# Swapping side chains on a minibinder for ATP synthase subunit delta

The target is ATP synthase subunit delta from Bacillota, possibly a single domain of it.

Target sequence: MIKGAVAARYAQALFDVARDNNRIAETENELRGFMRLLDESRDLQQVLYNPQVPVELKKEIVREAFGKELSGTTLNFLCLVLDRRREVYLKGIADHFIALANETRNIIEAEVTSALELSVVHKVNLMQVLSRMTGKELRIRYQVDPDIIGGLVVRLGDRIIDGSIKRQLERLKDSIRETKVG

Starting binder sequence: DDDDDDDDSTEGLVEAIRNYQKLEKKLGKDRSEILLKAWNEFAKKNGKGLEEFLSRFRKGFQKVLKEARELRS

Folding the sequences together gives this model.
């Protein structure tokens, strides 16, 4: 089945329009909100996914219920998806769009688990070290787990980074302490 | 289902998104009649007014968007 290819094609088209209009983040937020409502509302699912509901009615519902909160681009897109009878792909479309948006923001997500809560200074230093290592902006989640071995575990995407982060953090700590202010 | 793979290319979809309002204008008269019939059929089949569904969807969407904005701030 090529449902992923169809979803990717629609997502890429919406992304290209949003990028050209400088509205990627806005479009992402609208799409996330629409999909969250769709996931949470059985009534909306029963309207949009029911092939016996005429496409014209589905489009009017989208316009009347969501049009004031959606940009023109997103509204046009949802109506186009309905015209082409591709609403079953909406979740895949949203997932692909979000992936494209994340890629263009040059953002990497990190998860940091430590045995003790990190100080604000250590969090800042760690962010700087990780940003330098990856060349990317970090979105970091911090967790405390007293049972971890080694005191600090960093997860970047699917990989784990350990020893070299400690050494780079220590170098930065030493550099900060050598500031002549004191 | 085999013909479902005849969707436009990415470039064609881009043009369709950009020109969507112009296409709807050309079909406006026929679309208005189709819509009225569809609303009447919906009310008949569901036993609920279309306005009830619209009100709930609108309020739900506004709530979800408000919550998303609060998380970002």
């Amino acid at each position: 089945m090529i449902k992923g290819a169809v979803a990717a094609r629609y997502a890429q088209a919406l992304f290209d329009v949003a990028r050209d209009n400088n509205r990627i983040a806005e479009t992402e937020n609208e799409l996330r909100g629409f999909m969250r409502l769709l996931d949470e509302s059985r009534d909306l699912q029963q309207v949009l996914y029911n092939p016996q509901v005429p496409v014209e009615l589905k489009k009017e519902i989208v316009r009347e219920a969501f049009g004031k909160e959606l940009s023109g681009t997103t509204l046009n897109f949802l109506c186009l998806v309905l015209d082409r009878r591709r609403e079953v792909y909406l979740k895949g479309i949203a997932d692909h769009f979000i992936a494209l948006a994340n890629e263009t923001r040059n953002i990497i997500e990190a998860e940091v688990t430590s045995a003790l809560e990190l100080s604000v200074v250590h969090k800042v230093n760690l962010m700087q070290v990780l940003s330098r290592m990856t060349g990317k902006e970090l979105r970091i989640r911090y967790q405390v787990d007293p049972d971890i071995i080694g005191g600090l575990v960093v997860r970047l995407g699917d990989r784990i980074i350990d020893g070299s982060i400690k050494r780079q953090l220590e170098r930065l700590k030493d550099s900060i302490r050598e500031t002549k202010v004191g | 289902d085999d013909d479902d793979d005849d969707d436009d290319s990415t470039e064609g979809l881009v043009e369709a998104i950009r020109n969507y309002q112009k296409l709807e204008k050309k079909l406006g008269k026929d679309r208005s009649e189709i819509l009225l019939k569809a609303w009447n059929e919906f009310a008949k089949k569901n036993g609920k007014g279309l306005e009830e569904f619209l009100s709930r969807f609108r309020k739900g969407f506004q709530k979800v968007l408000k919550e998303a904005r609060e998380l970002r701030s």

Nothing was measured in a lab: the structures were computed, and each effect was judged by how a prediction model scored the interface.

## 1. D8W, E24K and E67V

Swapping in D8W, E24K and E67V made predicted binding far weaker. All three original residues had formed salt bridges with the target: Asp8 with Arg84, Glu24 with Lys59 and Arg63, and Glu67 with Arg36. The variant could not be placed reliably, perhaps because it had lost these charge pairings all at once.

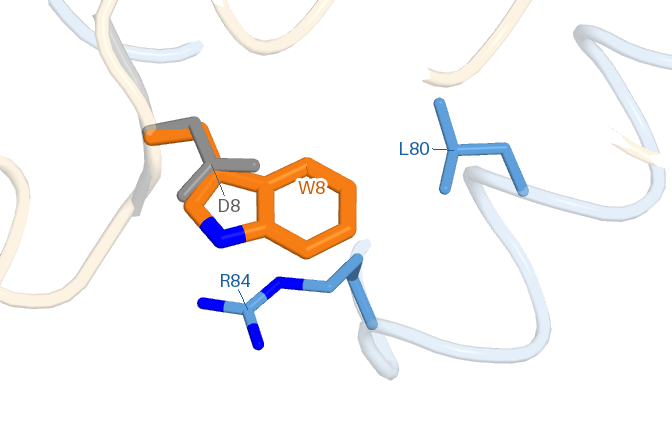
D8W near target Leu80 and Arg84, with the old side chain in gray, the new one in orange and target residues in blue. In every panel, a dashed line is a polar contact in that particular model; the text goes by what most predictions agree on, which may be fewer bonds.

## 2. A16L, Q21N and I34N

A16L, Q21N and I34N left predicted binding about the same. In the binder's first helix, Leu16 rested against target Leu80 just as alanine had, finding no new partner. Position 21 still only grazed target Asn76, and position 34 had no consistent contact either way.

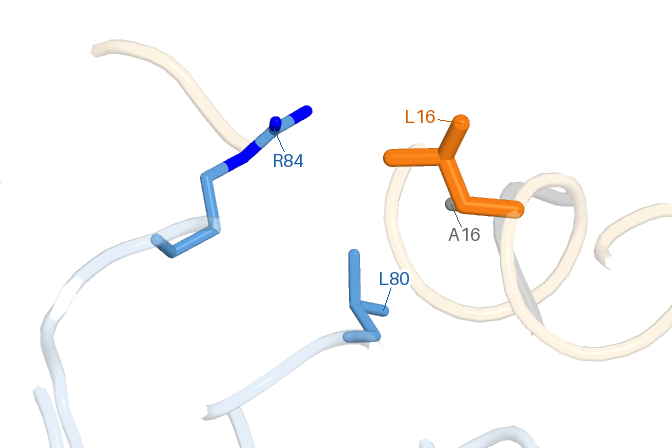
A16L beside target Leu80 and Arg84.

## 3. D7P and L35K

With D7P and L35K, the score hardly moved. The proline gave up a faint contact between the binder's opening loop and target Arg84. In the third helix, Leu35 had lain against target Glu56 and Glu60, whereas Lys35 kept only Glu60. The starting design remained the running best.

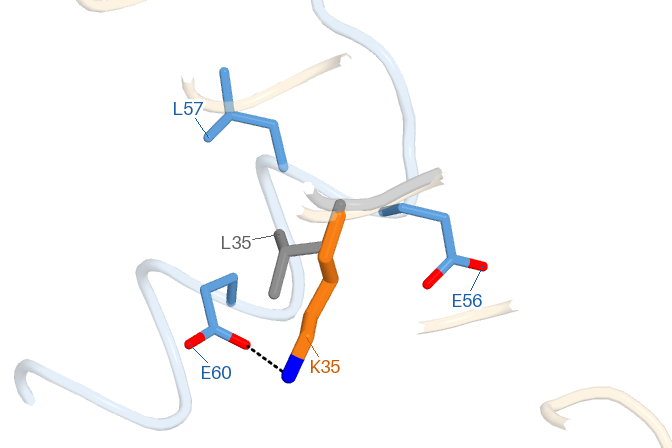
L35K near target Glu56, Leu57 and Glu60.

## 4. L35K and F57L

Pairing L35K with F57L was predicted to improve binding, and this variant became the running best. Lys35 now formed a salt bridge with target Glu60. In the fourth helix, Leu57 kept the phenylalanine's hydrophobic contacts with target Leu44, Ala65 and Phe66 but let go of Asp43 and Ile61, while binder Phe53 picked up Ile61. The smaller residue may have let the helix settle more comfortably, although neither swap was tested alone.

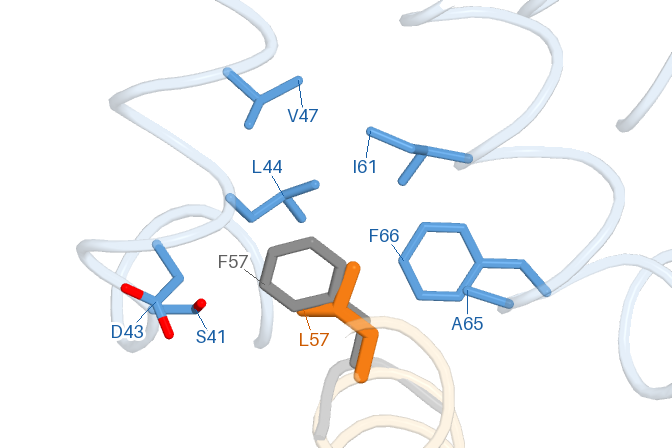
F57L among target Ser41, Asp43, Leu44, Val47, Ile61, Ala65 and Phe66.

## 5. L13Q, F53E and L54Q

The variant carrying L13Q, F53E and L54Q was a far poorer predicted binder. Leu13 had nestled against target Arg9, Tyr10 and Ala13, Phe53 against Asp43 and Ile61, and Leu54 against Ile61, Glu64 and Ala65. No dependable binding arrangement emerged afterward. Polar replacements probably weakened both hydrophobic patches, and Glu53 may also have been repelled by target Asp43.

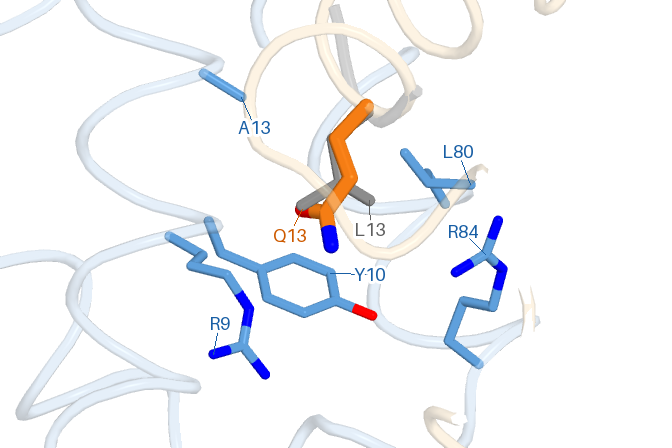
L13Q near target Arg9, Tyr10, Ala13, Leu80 and Arg84.

## 6. D7E and E67D

D7E and E67D had no clear predicted effect. In the running best, Asp7 had a salt bridge and a backbone hydrogen bond with target Arg84, and Glu7 kept neither. The shorter Asp67 scarcely reached target Arg36, the glutamate's former partner. These particular salt bridges therefore seemed dispensable.

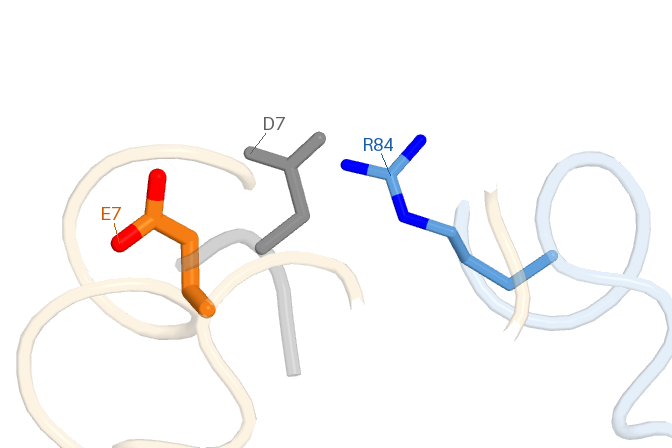
D7E near target Arg84.

## 7. L13M and F53S

L13M together with F53S was predicted to impair binding. Met13 stayed against target Arg9 and Tyr10 but lost Ala13. Ser53 made a hydrogen bond to target Asp43 but no longer reached Ile61. A new polar bond apparently did not repay the lost hydrophobic contact, though either swap could have been responsible.

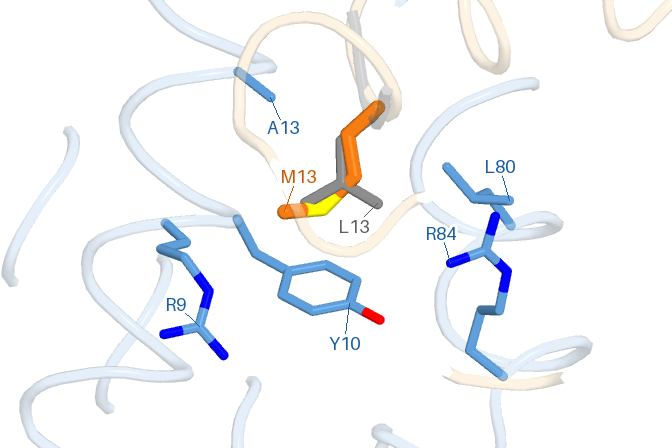
L13M near target Arg9, Tyr10, Ala13, Leu80 and Arg84.

## 8. D3L, L13I and F53Y

The combination of D3L, L13I and F53Y scored about level with the running best. Leu3 made no lasting contact, and Ile13 kept all the leucine's partners. Tyr53 held target Asp43 and Ile61, added Val47 and hydrogen-bonded to the Asp43 backbone. Preserving hydrophobic bulk at 13 and an aromatic ring at 53 seemed enough to maintain the fit.

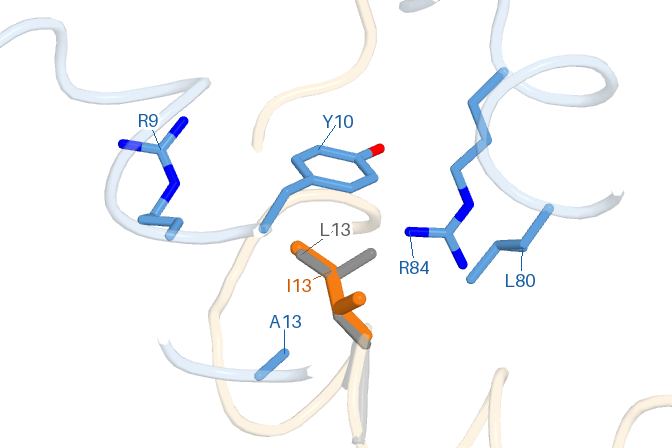
L13I near target Arg9, Tyr10, Ala13, Leu80 and Arg84.

## 9. D1S, F61I and V64I

Predicted binding was essentially unchanged by D1S, F61I and V64I. The binder's first residue stayed clear of the target. Ile61 retained target Gly33, Leu37, Phe66 and Glu69 but lost Phe34 and Leu70, while Ile64 added Leu37 to the valine's contacts. This stretch of the fourth helix appeared to tolerate different hydrophobic shapes.

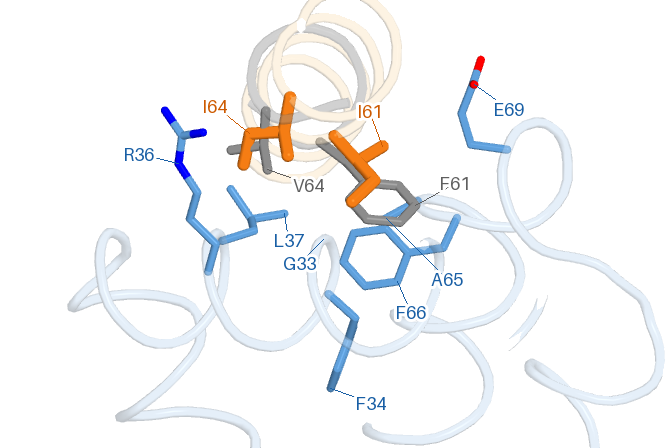
F61I and V64I facing target Gly33, Phe34, Arg36, Leu37, Ala65, Phe66 and Glu69.

## 10. E24Y and F53G

For E24Y with F53G, the predicted effect was strongly negative. Tyr24, in the second helix, gave up the salt bridges to target Lys59 and Arg63 and only brushed Leu80, Asp83 and Arg84. Gly53 lost the ring's contacts with target Asp43 and Ile61, and glycine also tends to destabilize helices. Both swaps were plausible culprits.

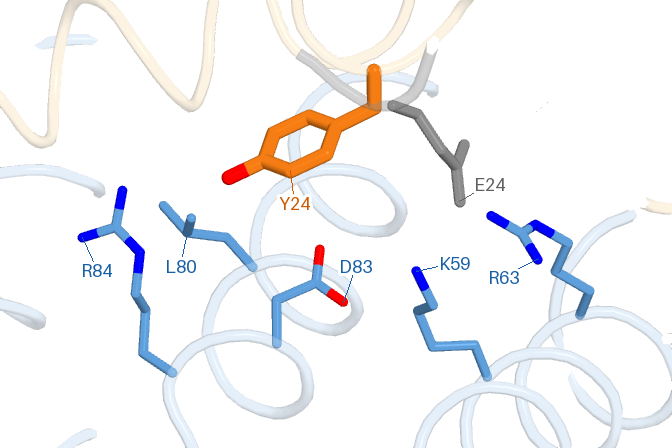
E24Y near target Lys59, Arg63, Leu80, Asp83 and Arg84.

## 11. T10L, R58Y and L65N

T10L, R58Y and L65N produced a poorer predicted binder. Leu10 kept the threonine's contacts with target Gln12 and Ala13. Tyr58 lay against target Ala65 and Lys68 but lost the arginine's salt bridge to Glu64 and hydrogen bond to that residue's backbone. Asn65 made only glancing contact with target Glu69, where leucine had rested. The cost more likely arose at 58 or 65.

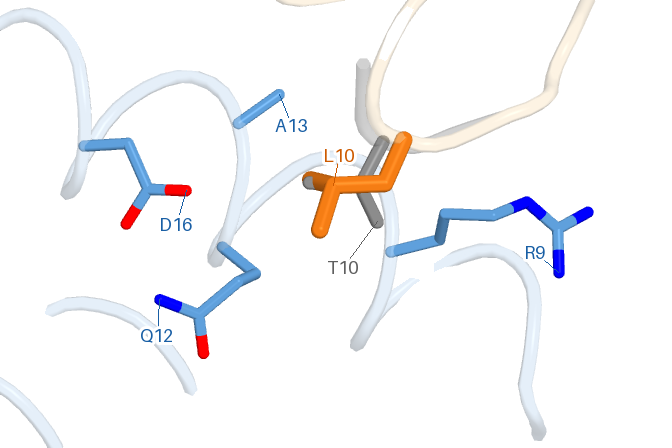
T10L near target Arg9, Gln12, Ala13 and Asp16.

## 12. D7P, L13W and K63R

Predicted binding was stronger with D7P, L13W and K63R, and all three entered the running best. Trp13 kept target Tyr10, left Arg9 and Ala13, and reached Phe77, Leu80, Val81, Arg84 and Arg86. Its broad ring plausibly suited this hydrophobic patch bordered by arginines. Arg63 formed a salt bridge with target Glu40, where lysine had made no stable contact, and Pro7 retained only the backbone hydrogen bond to target Arg84. The gain could not be assigned to one swap.

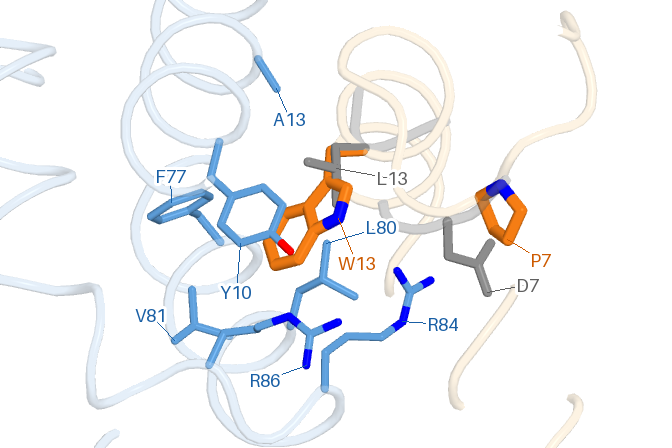
L13W and D7P with target Tyr10, Ala13, Phe77, Leu80, Val81, Arg84 and Arg86.

## 13. L23Y, N46Q and L65Y

Adding L23Y, N46Q and L65Y gave a variant superior by the score, and it took over as the running best. Leu23 had not engaged the target, but Tyr23 lay against Leu80 and Asp83. Tyr65 covered target Asn29 and Glu30, as Leu65 had by this stage, and position 46 stayed out of the interface. The added surface at 23 was an appealing explanation, but that swap was not isolated.

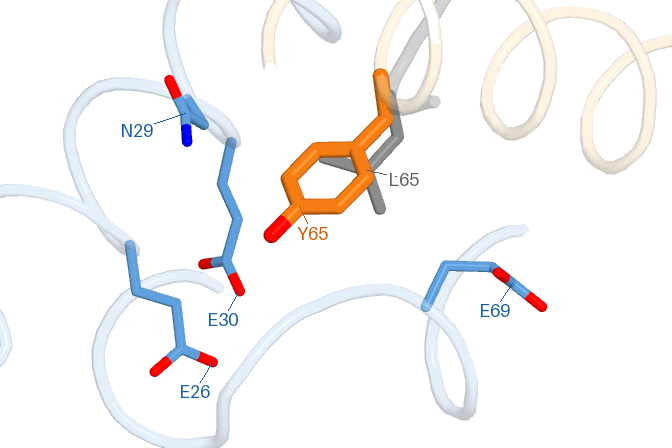
L65Y near target Glu26, Asn29, Glu30 and Glu69.

## 14. P7Y, Y20V and R58M

P7Y, Y20V and R58M weakened predicted binding. Val20 kept target Asn76 and Leu80 but lost Cys79 and the tyrosine's hydrogen bonds to Lys59 and Asp83. Met58 still touched target Glu69 but could not replace the arginine's hydrogen bonds to the backbone of Glu64 and Ala65. Tyr7 met target Arg84 more loosely than proline had. Removing well-placed hydrogen-bonding groups probably contributed to the decline.

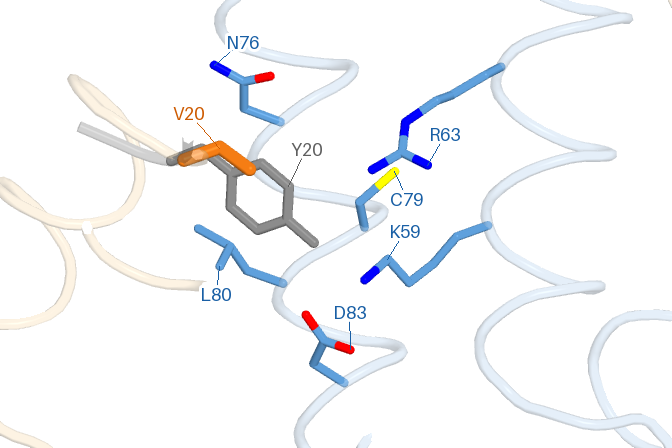
Y20V near target Lys59, Arg63, Asn76, Cys79, Leu80 and Asp83.

## 15. R31P, A38K and W39F

A variant with R31P, A38K and W39F was markedly inferior by the score. Pro31 lost the arginine's salt bridge to target Glu56 and may have distorted the third helix. Lys38 reached target Pro54, whereas alanine had only skimmed Leu57. Trp39 had spanned target Leu57, Glu60, Ile61 and Glu64, but the smaller Phe39 covered just Leu57 and Glu60.

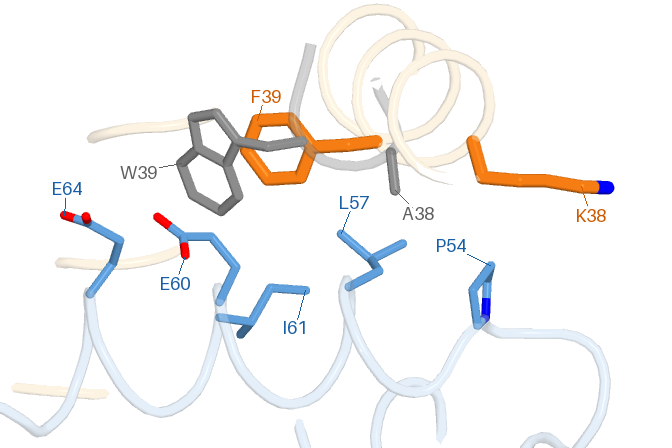
W39F and A38K near target Pro54, Leu57, Glu60, Ile61 and Glu64.

## 16. E24L and W39F

E24L combined with W39F was predicted to impair binding severely. Phe39 held only target Glu60, and the uncharged Leu24 could not form salt bridges with target Lys59 and Arg63. Escaping the like charge of nearby target Glu56 apparently did not compensate. Every replacement of Glu24 had accompanied a large drop, though always alongside other swaps.

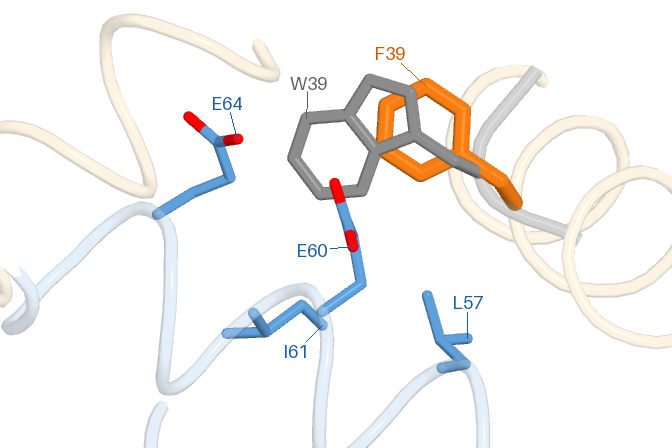
W39F facing target Leu57, Glu60, Ile61 and Glu64.

## 17. A38K, W39F and V64I

With A38K, W39F and V64I, predicted binding was much weaker. Lys38 found no regular partner, and Ile64 traded target Gly33 for Leu37. Phe39 again failed to reach target Ile61 and Glu64. W39F was the one swap shared by variants 15 to 17, which suggested that the larger ring mattered.

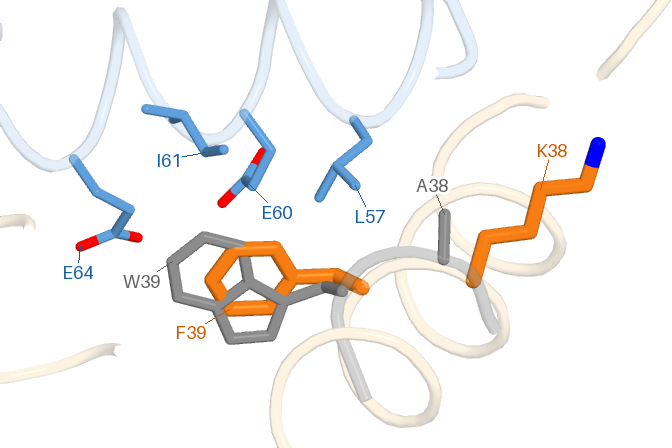
W39F and A38K with target Leu57, Glu60, Ile61 and Glu64.

## 18. D8N, V14A and V64I

D8N, V14A and V64I made little difference to predicted binding. Asn8 lost the salt bridges to target Arg84 and Arg86 and the contacts with Tyr10, but binder Asp6 engaged Tyr10 instead, so the loop may have compensated. Ala14 kept target Ala13 but lost Val17, and Ile64 added Leu37. The tolerance of V64I here made it an unlikely cause of the drop in variant 17.

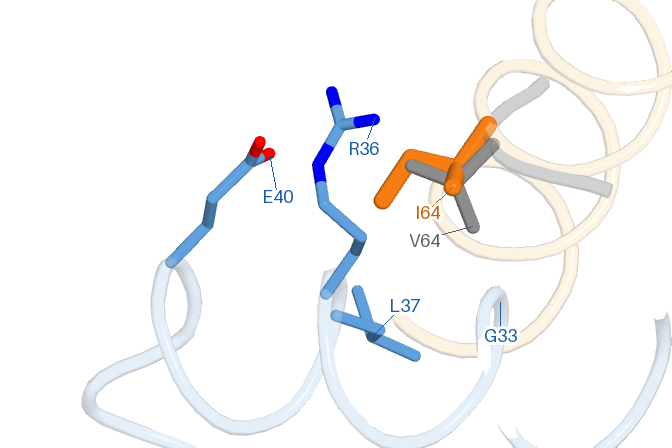
V64I near target Gly33, Arg36, Leu37 and Glu40.

## The final design

Variant 13 was the best overall, a far better predicted binder than the start, with a confidently modelled interface. It carried D7P, L13W, L23Y, L35K, N46Q, F57L, K63R and L65Y.

Final binder sequence: DDDDDDPDSTEGWVEAIRNYQKYEKKLGKDRSEIKLKAWNEFAKKQGKGLEEFLSRLRKGFQRVYKEARELRS

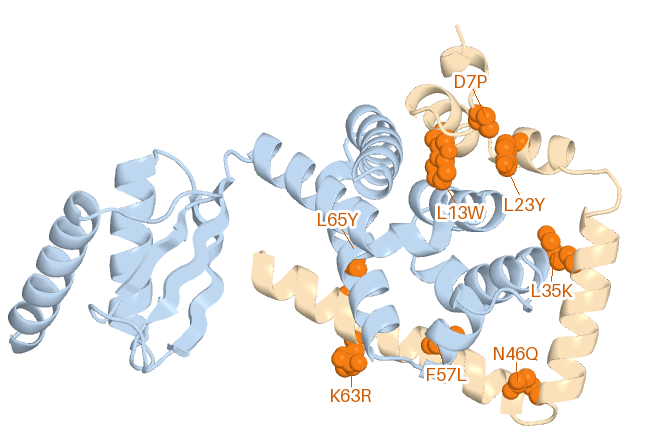
The final complex, with the target in pale blue, the binder in pale orange and side chains that differ from the start as orange spheres.

## What the predictions favor

Because swaps came in groups, these preferences are inferences. The predictions favor large aromatic side chains on the binder: Trp13 against target Tyr10, Phe77, Leu80 and Val81, Trp39 across Leu57 to Glu64, and phenylalanine or tyrosine at 53 beside Asp43. Tyrosines at 20 and 23 suit the mixed surface around target Leu80 and Asp83. Along the fourth helix, leucine at 57, hydrophobic residues at 61 and 64, and tyrosine at 65 complete the packing.

Among the binder's charged residues, the predictions favor Glu24 facing target Lys59 and Arg63, and Arg58 bonding to the target backbone at Glu64 and Ala65. Lys35 and Arg63, near target Glu60 and Glu40 respectively, also arrived with predicted gains. The opening loop and the salt bridge at 67 appear more forgiving.

The changes to avoid are shrinking Trp39, removing the ring at 53, neutralizing or reversing Glu24, replacing Arg58 or Tyr20 with side chains that lose their hydrogen bonds, and making the hydrophobic contacts polar.